# Tuning a nanobody against a Bacteroidales antitoxin

The target was a ribbon-helix-helix domain protein from Bacteroidales, the antitoxin component of a toxin-antitoxin system.

Target sequence: MSAKITQDNLYMLLPLKIGWLAPWLSEDKGISLTEAIKRIYRSKLYKKLSTESTQYWHLGPVDLYNELKKEF

Starting nanobody, numbered sequentially along the chain: QWQLVESGGGLVQAGGSLRLSCTASGFTDRIVMMGWYRQTAGNEREWVALIIGDVLPFYADSVKGRFTISRDNAKNTVYLQMNSLKPEDTAVYYCTALTYDGSSRRFDQYWGQGTPVTVSS

The predicted pose of the binder on its target:
């Protein structure tokens, strides 16, 4: 994504981020992909990731996942 | 050798419908997400619809309520049902797939060759 990220267009990044986090969480916790996705949506990490002003959307998938797995 | 084979594009009148298909074959890694981007001349590809697994769809705001994505995992085929088409939906539509290799824990993204869709007023 080379365009300026704003709260209105941040949603365009989110499916790929979820696509990375969910298989890792599913594998590491021994849960289904569907359950991993539900956990991601409920997580404090996702609230930060989906909020442009936190700038969490800058973080790479490894950093995001390390934060996510602290919650589970 | 991997392939992403798209079909279903063409010319349609505004208000009409098309159904795009994309079949994945020859992939050695698990395909964890499939979907569609589109591109108009002089612009970057933009995300249209993506599906994680066969269960979690995402849609761009411009197509919500008009387009439906689904996936048949047995056939490794993703479908995009496009209803209430508008001239601004005119673009080349590209199938994409994201793979995951559990042993390396790495992702790769792959693209089809594109299928043109023209919506005339």
């Amino acid at each position: 994504m080379s365009a300026k990220i704003t709260q209105d267009n941040l949603y365009m990044l989110l499916p790929l981020k979820i696509g990375w986090l969910a298989p890792w969480l599913s594998e590491d916790k021994g849960i289904s992909l569907t359950e991993a996705i539900k956990r991601i949506y409920r997580s404090k990490l996702y609230k930060k990731l989906s909020t442009e002003s936190t700038q969490y959307w800058h973080l790479g998938p490894v950093d995001l996942y390390n934060e996510l797995k602290k919650e589970f | 050798q991997w392939q992403l084979v798209e079909s279903g594009g063409g010319l349609v009148q505004a208000g009409g419908s098309l159904r795009l298909s994309c079949t994945a074959s020859g992939f050695t890694d698990r395909i964890v997400m499939m979907g569609w981007y589109r591109q108009t001349a002089g612009n970057e590809r933009e995300w249209v619809a993506l599906i994680i697994g066969d269960v979690l769809p995402f849609y761009a705001d411009s197509v919500k309520g008009r387009f439906t994505i689904s996936r048949d995992n047995a056939k490794n085929t993703v479908y995009l049902q496009m209803n209430s088409l508008k001239p601004e939906d005119t673009a080349v539509y590209y199938c994409t797939a994201l793979t995951y290799d559990g042993s390396s824990r790495r992702f790769d993204q792959y693209w089809g060759q594109g299928t043109p869709v023209t919506v005339s007023s």

Every structure and effect on binding described here was computed, not measured.

## Trial 1: Leu50 to Arg and Tyr100 to Ile

The nanobody's Leu50, in CDR2, rested on target Pro15. Its Tyr100, in CDR3, lay against target Pro23 and Trp24 and hydrogen-bonded to Glu27.

The pair brought a large predicted loss, and the variant could not be placed reliably on the target. Putting a charge against proline or removing the tyrosine's ring and hydroxyl could each be responsible.

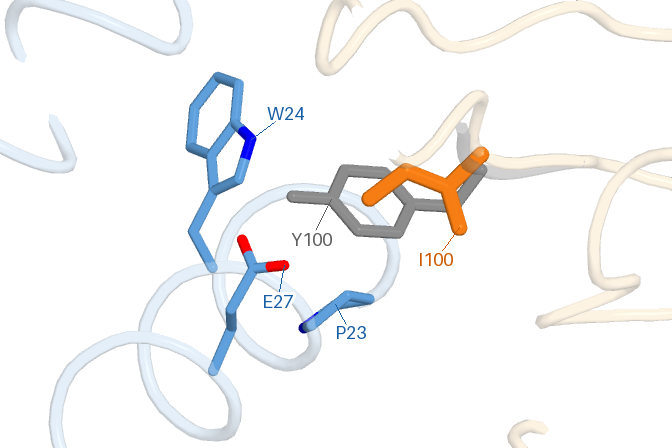
Tyr100 to Ile, overlaid on the baseline pose, with the old side chain gray, the new one orange, and target Pro23, Trp24 and Glu27 blue. Throughout, dashed lines are the polar contacts of just the one model drawn; only those that persist from model to model count as bonds in the text.

## Trial 2: Ile52 to Pro and Gly102 to Ser

In CDR2, Ile52 touched target Ile18, Leu33 and Ile37, while Gly102 in CDR3 grazed target Glu27.

Computed binding held level, so neither substitution was kept. Proline retained only Ile37, but serine hydrogen-bonded to Glu27, and binder Val55 reached target Thr34. The gains and losses may have cancelled.

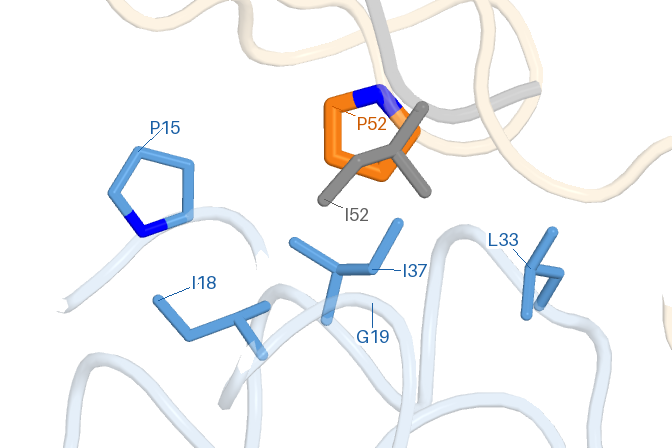
Ile52 to Pro beside target Ile18, Leu33 and Ile37.

## Trial 3: Val32 to Leu and Phe107 to Leu

Val32 in CDR1 sat against target Pro23, and Phe107 in CDR3 spanned target Trp20, Pro23 and Trp24.

This variant came out behind in the prediction. Leu32 kept its contact, but Leu107 lost Pro23, and binder Leu56 left target Tyr41. The fit may have shifted, though neither substitution can be singled out.

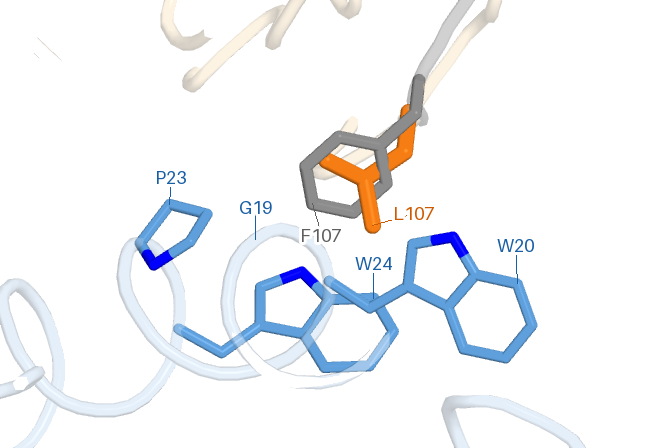
Phe107 to Leu near target Trp20, Pro23 and Trp24.

## Trial 4: Asp29 to Phe

The binder's Asp29, in CDR1, had no consistent contact with the target.

The predicted effect was neutral, and the starting design remained the baseline. Phenylalanine found no steady partner either, which probably explains why such different chemistry mattered so little.

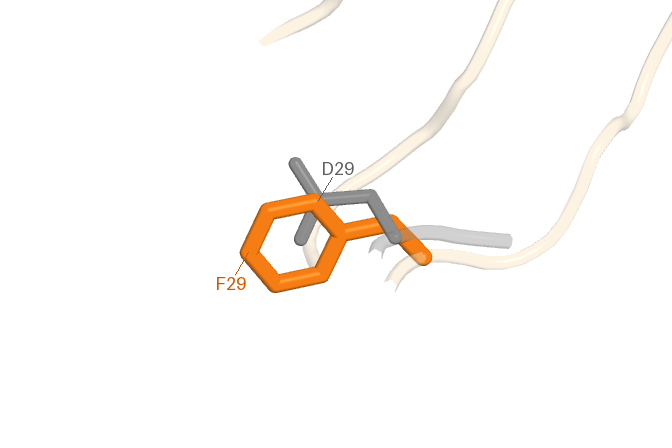
Asp29 to Phe, with no target residue near enough to draw.

## Trial 5: Leu56 to Ala and Arg105 to Asp

Leu56 in CDR2 leaned on target Ile37 and Tyr41. Arg105 in CDR3 met target Trp24 through packing and a backbone hydrogen bond, and formed salt bridges with target Glu27 and Asp28.

Computed binding went down, and no dependable pose emerged. Aspartate might be repelled by the two acidic residues, while alanine offers less hydrophobic surface than leucine.

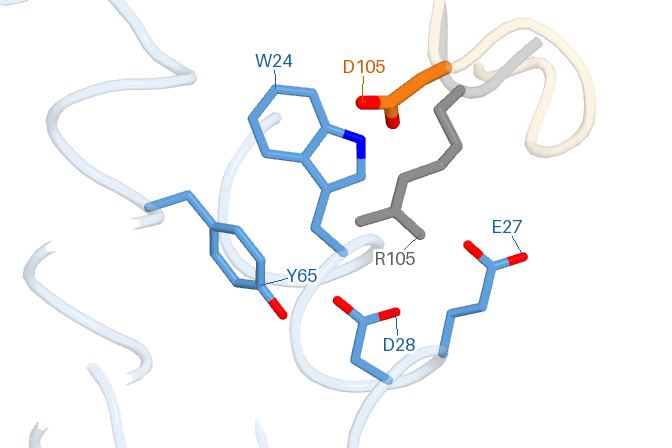
Arg105 to Asp, overlaid on the baseline pose near target Trp24, Glu27 and Asp28.

## Trial 6: Arg105 to Ser and Phe107 to Met

Both original CDR3 residues touched target Trp24. Arg105 also paired with target Glu27 and Asp28, and Phe107 met target Trp20 and Pro23.

The predicted effect was strongly negative, leaving the nanobody's placement uncertain. Serine cannot form salt bridges, which is a plausible cause, although methionine may have contributed.

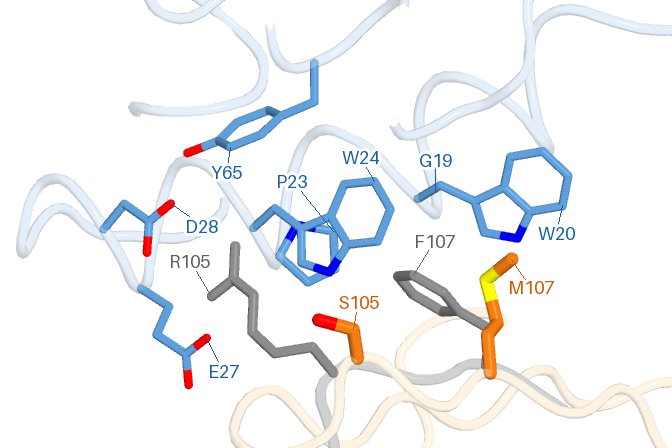
Arg105 to Ser and Phe107 to Met, overlaid on the baseline pose near target Trp20, Trp24, Glu27 and Asp28.

## Trial 7: Phe107 to Val

This time the binder's Phe107, which covered target Trp20, Pro23 and Trp24, was replaced alone.

Predicted affinity was essentially unchanged, and the baseline stayed. Valine reached only Trp20, so the ring's wider coverage appeared dispensable. That cautions against blaming the losses in trials 3 and 6 simply on its removal.

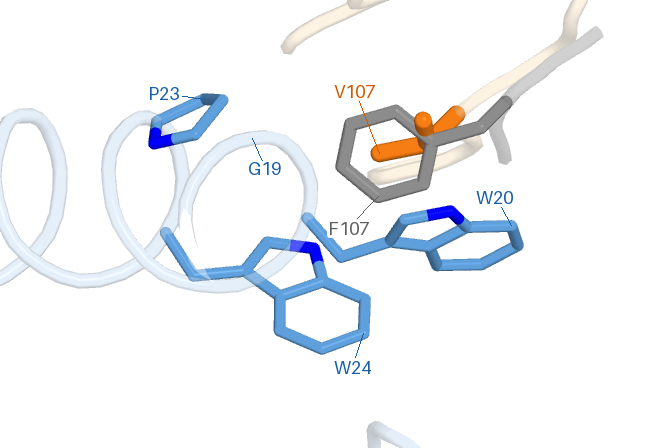
Phe107 to Val facing target Trp20, Pro23 and Trp24.

## Trial 8: Arg30 to Ile

Arg30, in the binder's CDR1, made no lasting contact with the target.

The substitution was expected to enhance affinity and became part of the baseline. Ile30 only brushed target Leu33, but elsewhere binder Val32, Ile52 and Val55 picked up target Gly19, Pro15 and Ile37, respectively. Binder Arg105 lost its salt bridge to target Asp28. The benefit may have been indirect, with CDR1 and CDR2 settling against the target's nonpolar helical surface.

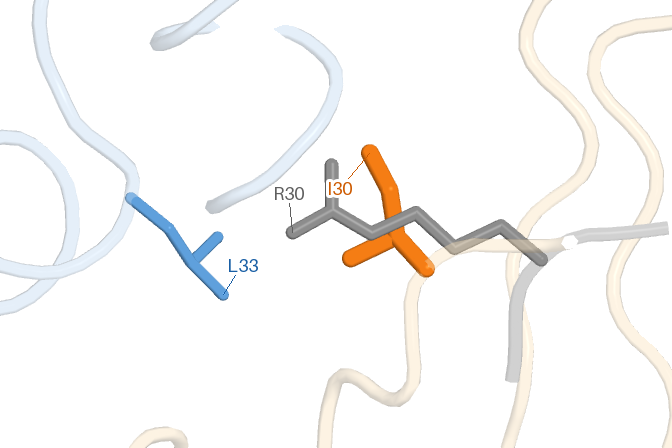
Arg30 to Ile next to target Leu33.

## Trial 9: Phe58 to Tyr and Tyr100 to Phe

In the new baseline, Phe58 of CDR2 nestled against target Leu14, Pro15 and Ile18. Binder Tyr100 touched target Pro23, Trp24 and Glu27, hydrogen-bonding to the last.

The variant fell far behind in the prediction and had no trustworthy pose. One substitution added a hydroxyl at a nonpolar patch, and the other removed one beside a carboxylate. Either could have been costly.

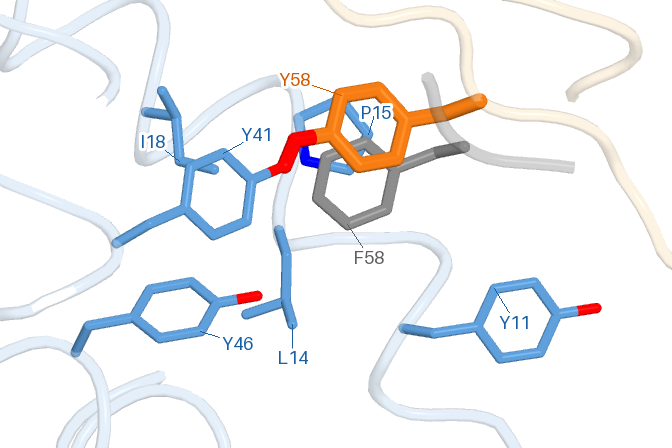
Phe58 to Tyr among target Leu14, Pro15, Ile18 and Tyr41.

## Trial 10: Arg105 to Gly

Binder Arg105 still lay against target Trp24 and formed a salt bridge with Glu27.

Computed binding dropped sharply, with no well-defined complex. This single substitution showed that the position mattered, probably through its charge, although glycine could also have loosened CDR3. Both earlier variants lacking this arginine had been predicted losses too.

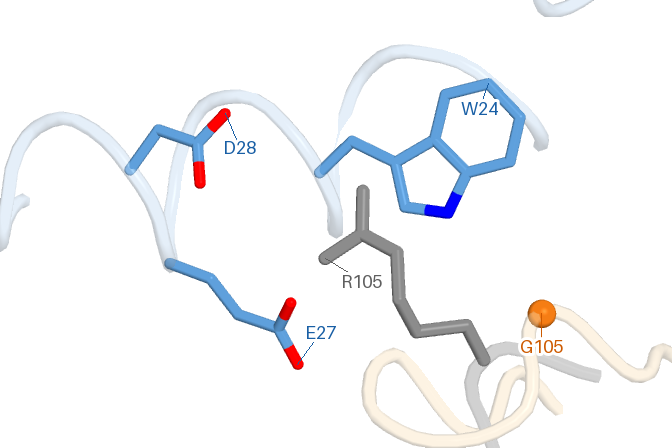
Arg105 to Gly, overlaid on the baseline pose beside target Trp24, Glu27 and Asp28.

## Trial 11: Tyr59 to Phe and Gly102 to Tyr

Tyr59 in CDR2 skimmed target Tyr11, and Gly102 in CDR3 just reached target Glu27.

The pair came out even in the prediction and was not carried forward. Phe59 remained marginal. Tyr102 settled on target Pro23 and Glu27, but binder Tyr100 lost its hold on Glu27 and binder Arg105 left target Trp24. The added ring seemed to trade existing contacts for its own.

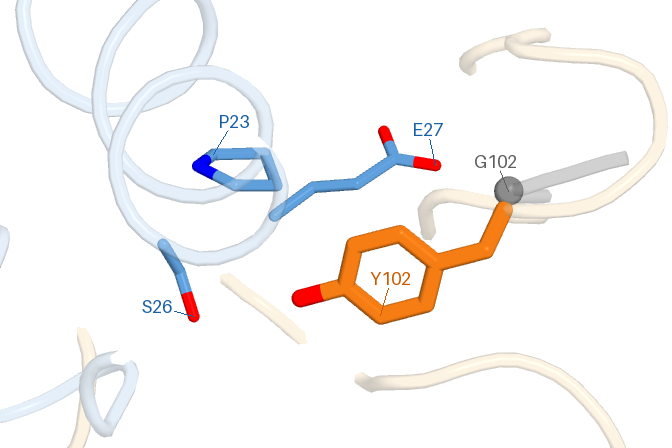
Gly102 to Tyr near target Pro23, Ser26 and Glu27.

## Trial 12: Leu56 to Tyr and Phe107 to Leu

Binder Leu56 fitted against target Ile18, Ile37 and Tyr41, while binder Phe107 covered target Trp20, Pro23 and Trp24.

A large predicted loss followed. Tyr56 lost Ile18, Leu107 touched only target Gly19 and Trp20, and binder Val32 parted from Gly19. Since valine had been tolerated at 107, tyrosine's bulk is a reasonable suspect, but Leu107 also featured in trial 3's loss.

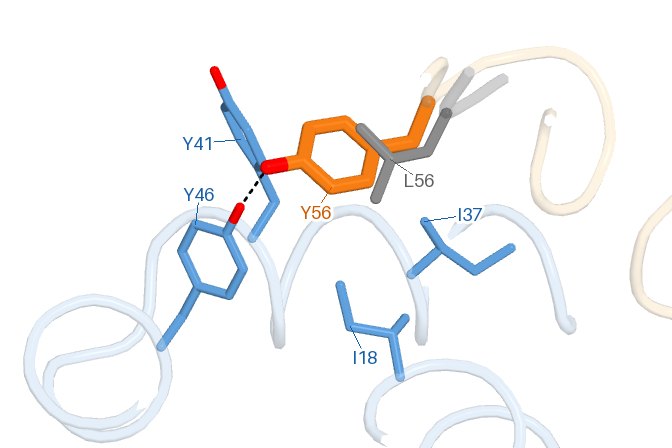
Leu56 to Tyr among target Ile18, Ile37 and Tyr41.

## Trial 13: Ile52 to Leu

Ile52 of CDR2 occupied a hydrophobic patch formed by target Pro15, Ile18 and Ile37.

Computed binding went up, and Leu52 joined Ile30 in the baseline. Leucine touched the same three residues, while binder Leu56 lost Ile18, so the contacts do not explain the gain. Moving the side chain's branch away from the backbone may have eased the fit.

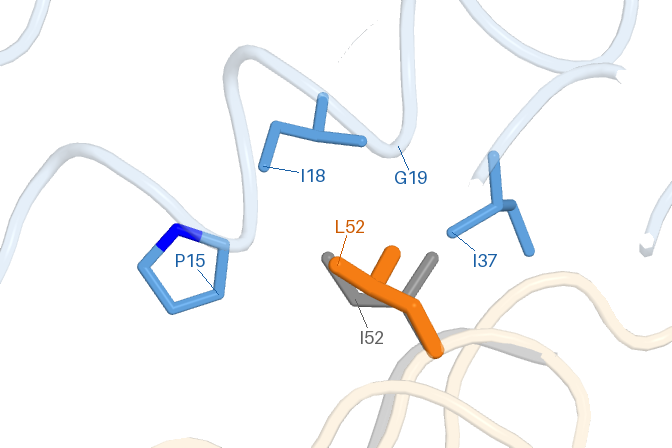
Ile52 to Leu beside target Pro15, Ile18 and Ile37.

## Trial 14: Leu98 to Phe

Leu98 in CDR3 made only glancing contact with target Leu16 and Gly19.

Predicted affinity hardly moved, and the baseline kept leucine. The ring rested on Leu16, and binder Tyr100 gained a hydrogen bond to target Trp24, but these additions apparently brought little net benefit.

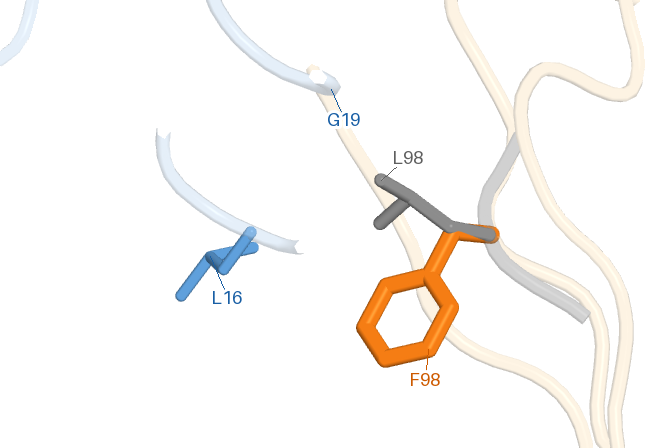
Leu98 to Phe near target Leu16 and Gly19.

## Trial 15: Leu98 to Phe and Gln109 to His

Binder Leu98, lightly touching target Leu16 and Gly19, was replaced again, now alongside Gln109, a CDR3 residue without a steady target partner.

Together they produced a predicted gain, and both entered the baseline. Phe98 now lay across target Leu16, Gly19 and Trp20, while His109 grazed Leu16. Because Phe98 alone had been neutral, histidine may have helped seat the ring, though it was never tested by itself.

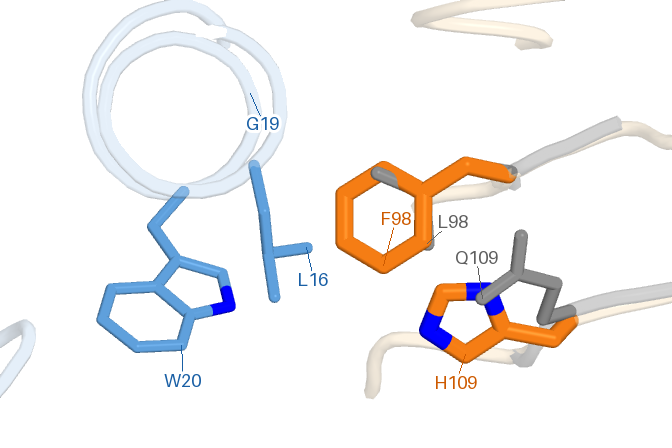
Leu98 to Phe and Gln109 to His beside target Leu16, Gly19 and Trp20.

## Trial 16: Phe98 to Ile

The binder's newly installed Phe98 spanned target Leu16, Gly19 and Trp20.

Isoleucine was expected to reduce affinity greatly. It scarcely reached Leu16, and binder Phe107 lost target Trp24. New contacts from binder Met33 to Leu16, and from binder Tyr100 and Arg105 to Trp24, did not compensate. Glycine leaves room on a helix surface, which a broad ring probably covered better than a shorter, branched side chain.

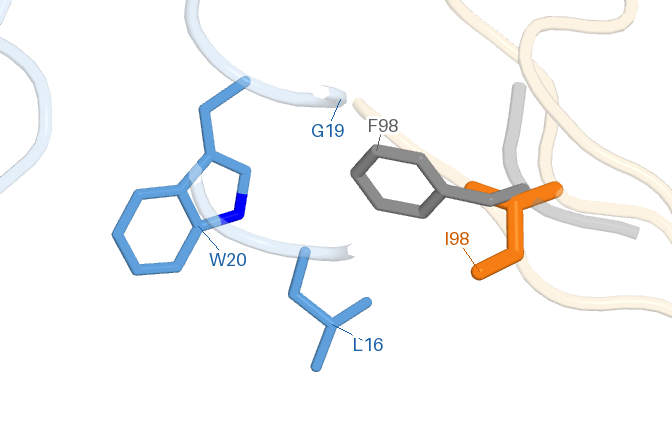
Phe98 to Ile facing target Leu16, Gly19 and Trp20.

## Trial 17: Leu50 to His and Phe98 to Tyr

Binder Leu50 sat on target Pro15, and binder Phe98 on target Leu16, Gly19 and Trp20.

The predicted effect was negative, so the baseline stood. His50 still touched Pro15, but Tyr98 kept only Leu16. Both substitutions brought polar groups to largely nonpolar surfaces, and either might account for the loss.

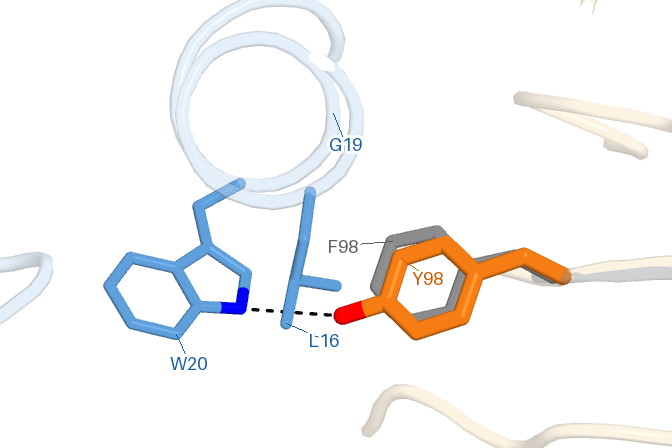
Phe98 to Tyr near target Leu16, Gly19 and Trp20.

## What this target wants from a binder

The best design carried Arg30 to Ile, Ile52 to Leu, Leu98 to Phe and Gln109 to His. It came out far ahead of the start in the prediction, with a confidently modelled interface.

Final nanobody: QWQLVESGGGLVQAGGSLRLSCTASGFTDIIVMMGWYRQTAGNEREWVALILGDVLPFYADSVKGRFTISRDNAKNTVYLQMNSLKPEDTAVYYCTAFTYDGSSRRFDHYWGQGTPVTVSS

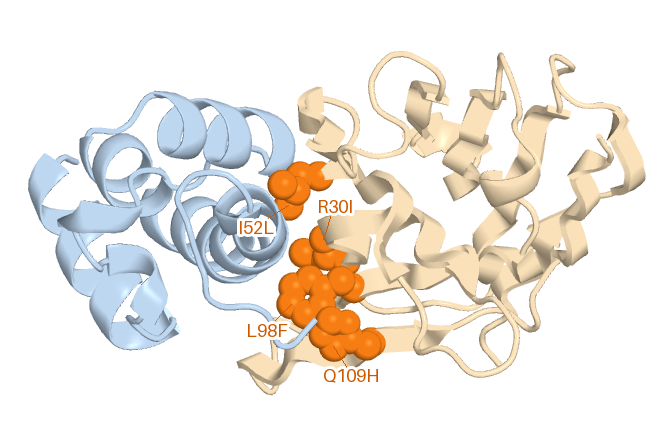
The final complex, with the target pale blue, the nanobody pale orange and its substituted side chains as orange spheres.

The predictions favored a broad hydrophobic face against the target's helices. Binder Trp47, Leu50, Leu52 and Phe58 surrounded target Pro15, while binder Val55 and Leu56 covered target Ile37. Leucine was the best residue tried at 52, and isoleucine beat arginine at the peripheral position 30. With His109 present, position 98 preferred phenylalanine over target Leu16, Gly19 and Trp20.

At the acidic edge around target Glu27, the predictions favored keeping the binder's positive Arg105 and, less certainly, its hydrogen-bonding Tyr100. Binder position 29 tolerated phenylalanine, and 107 tolerated valine.

They argued most clearly against glycine at 105 and isoleucine at 98. More polar side chains at 50, 56, 58 and 98 also looked worth avoiding, though that evidence came only from paired substitutions.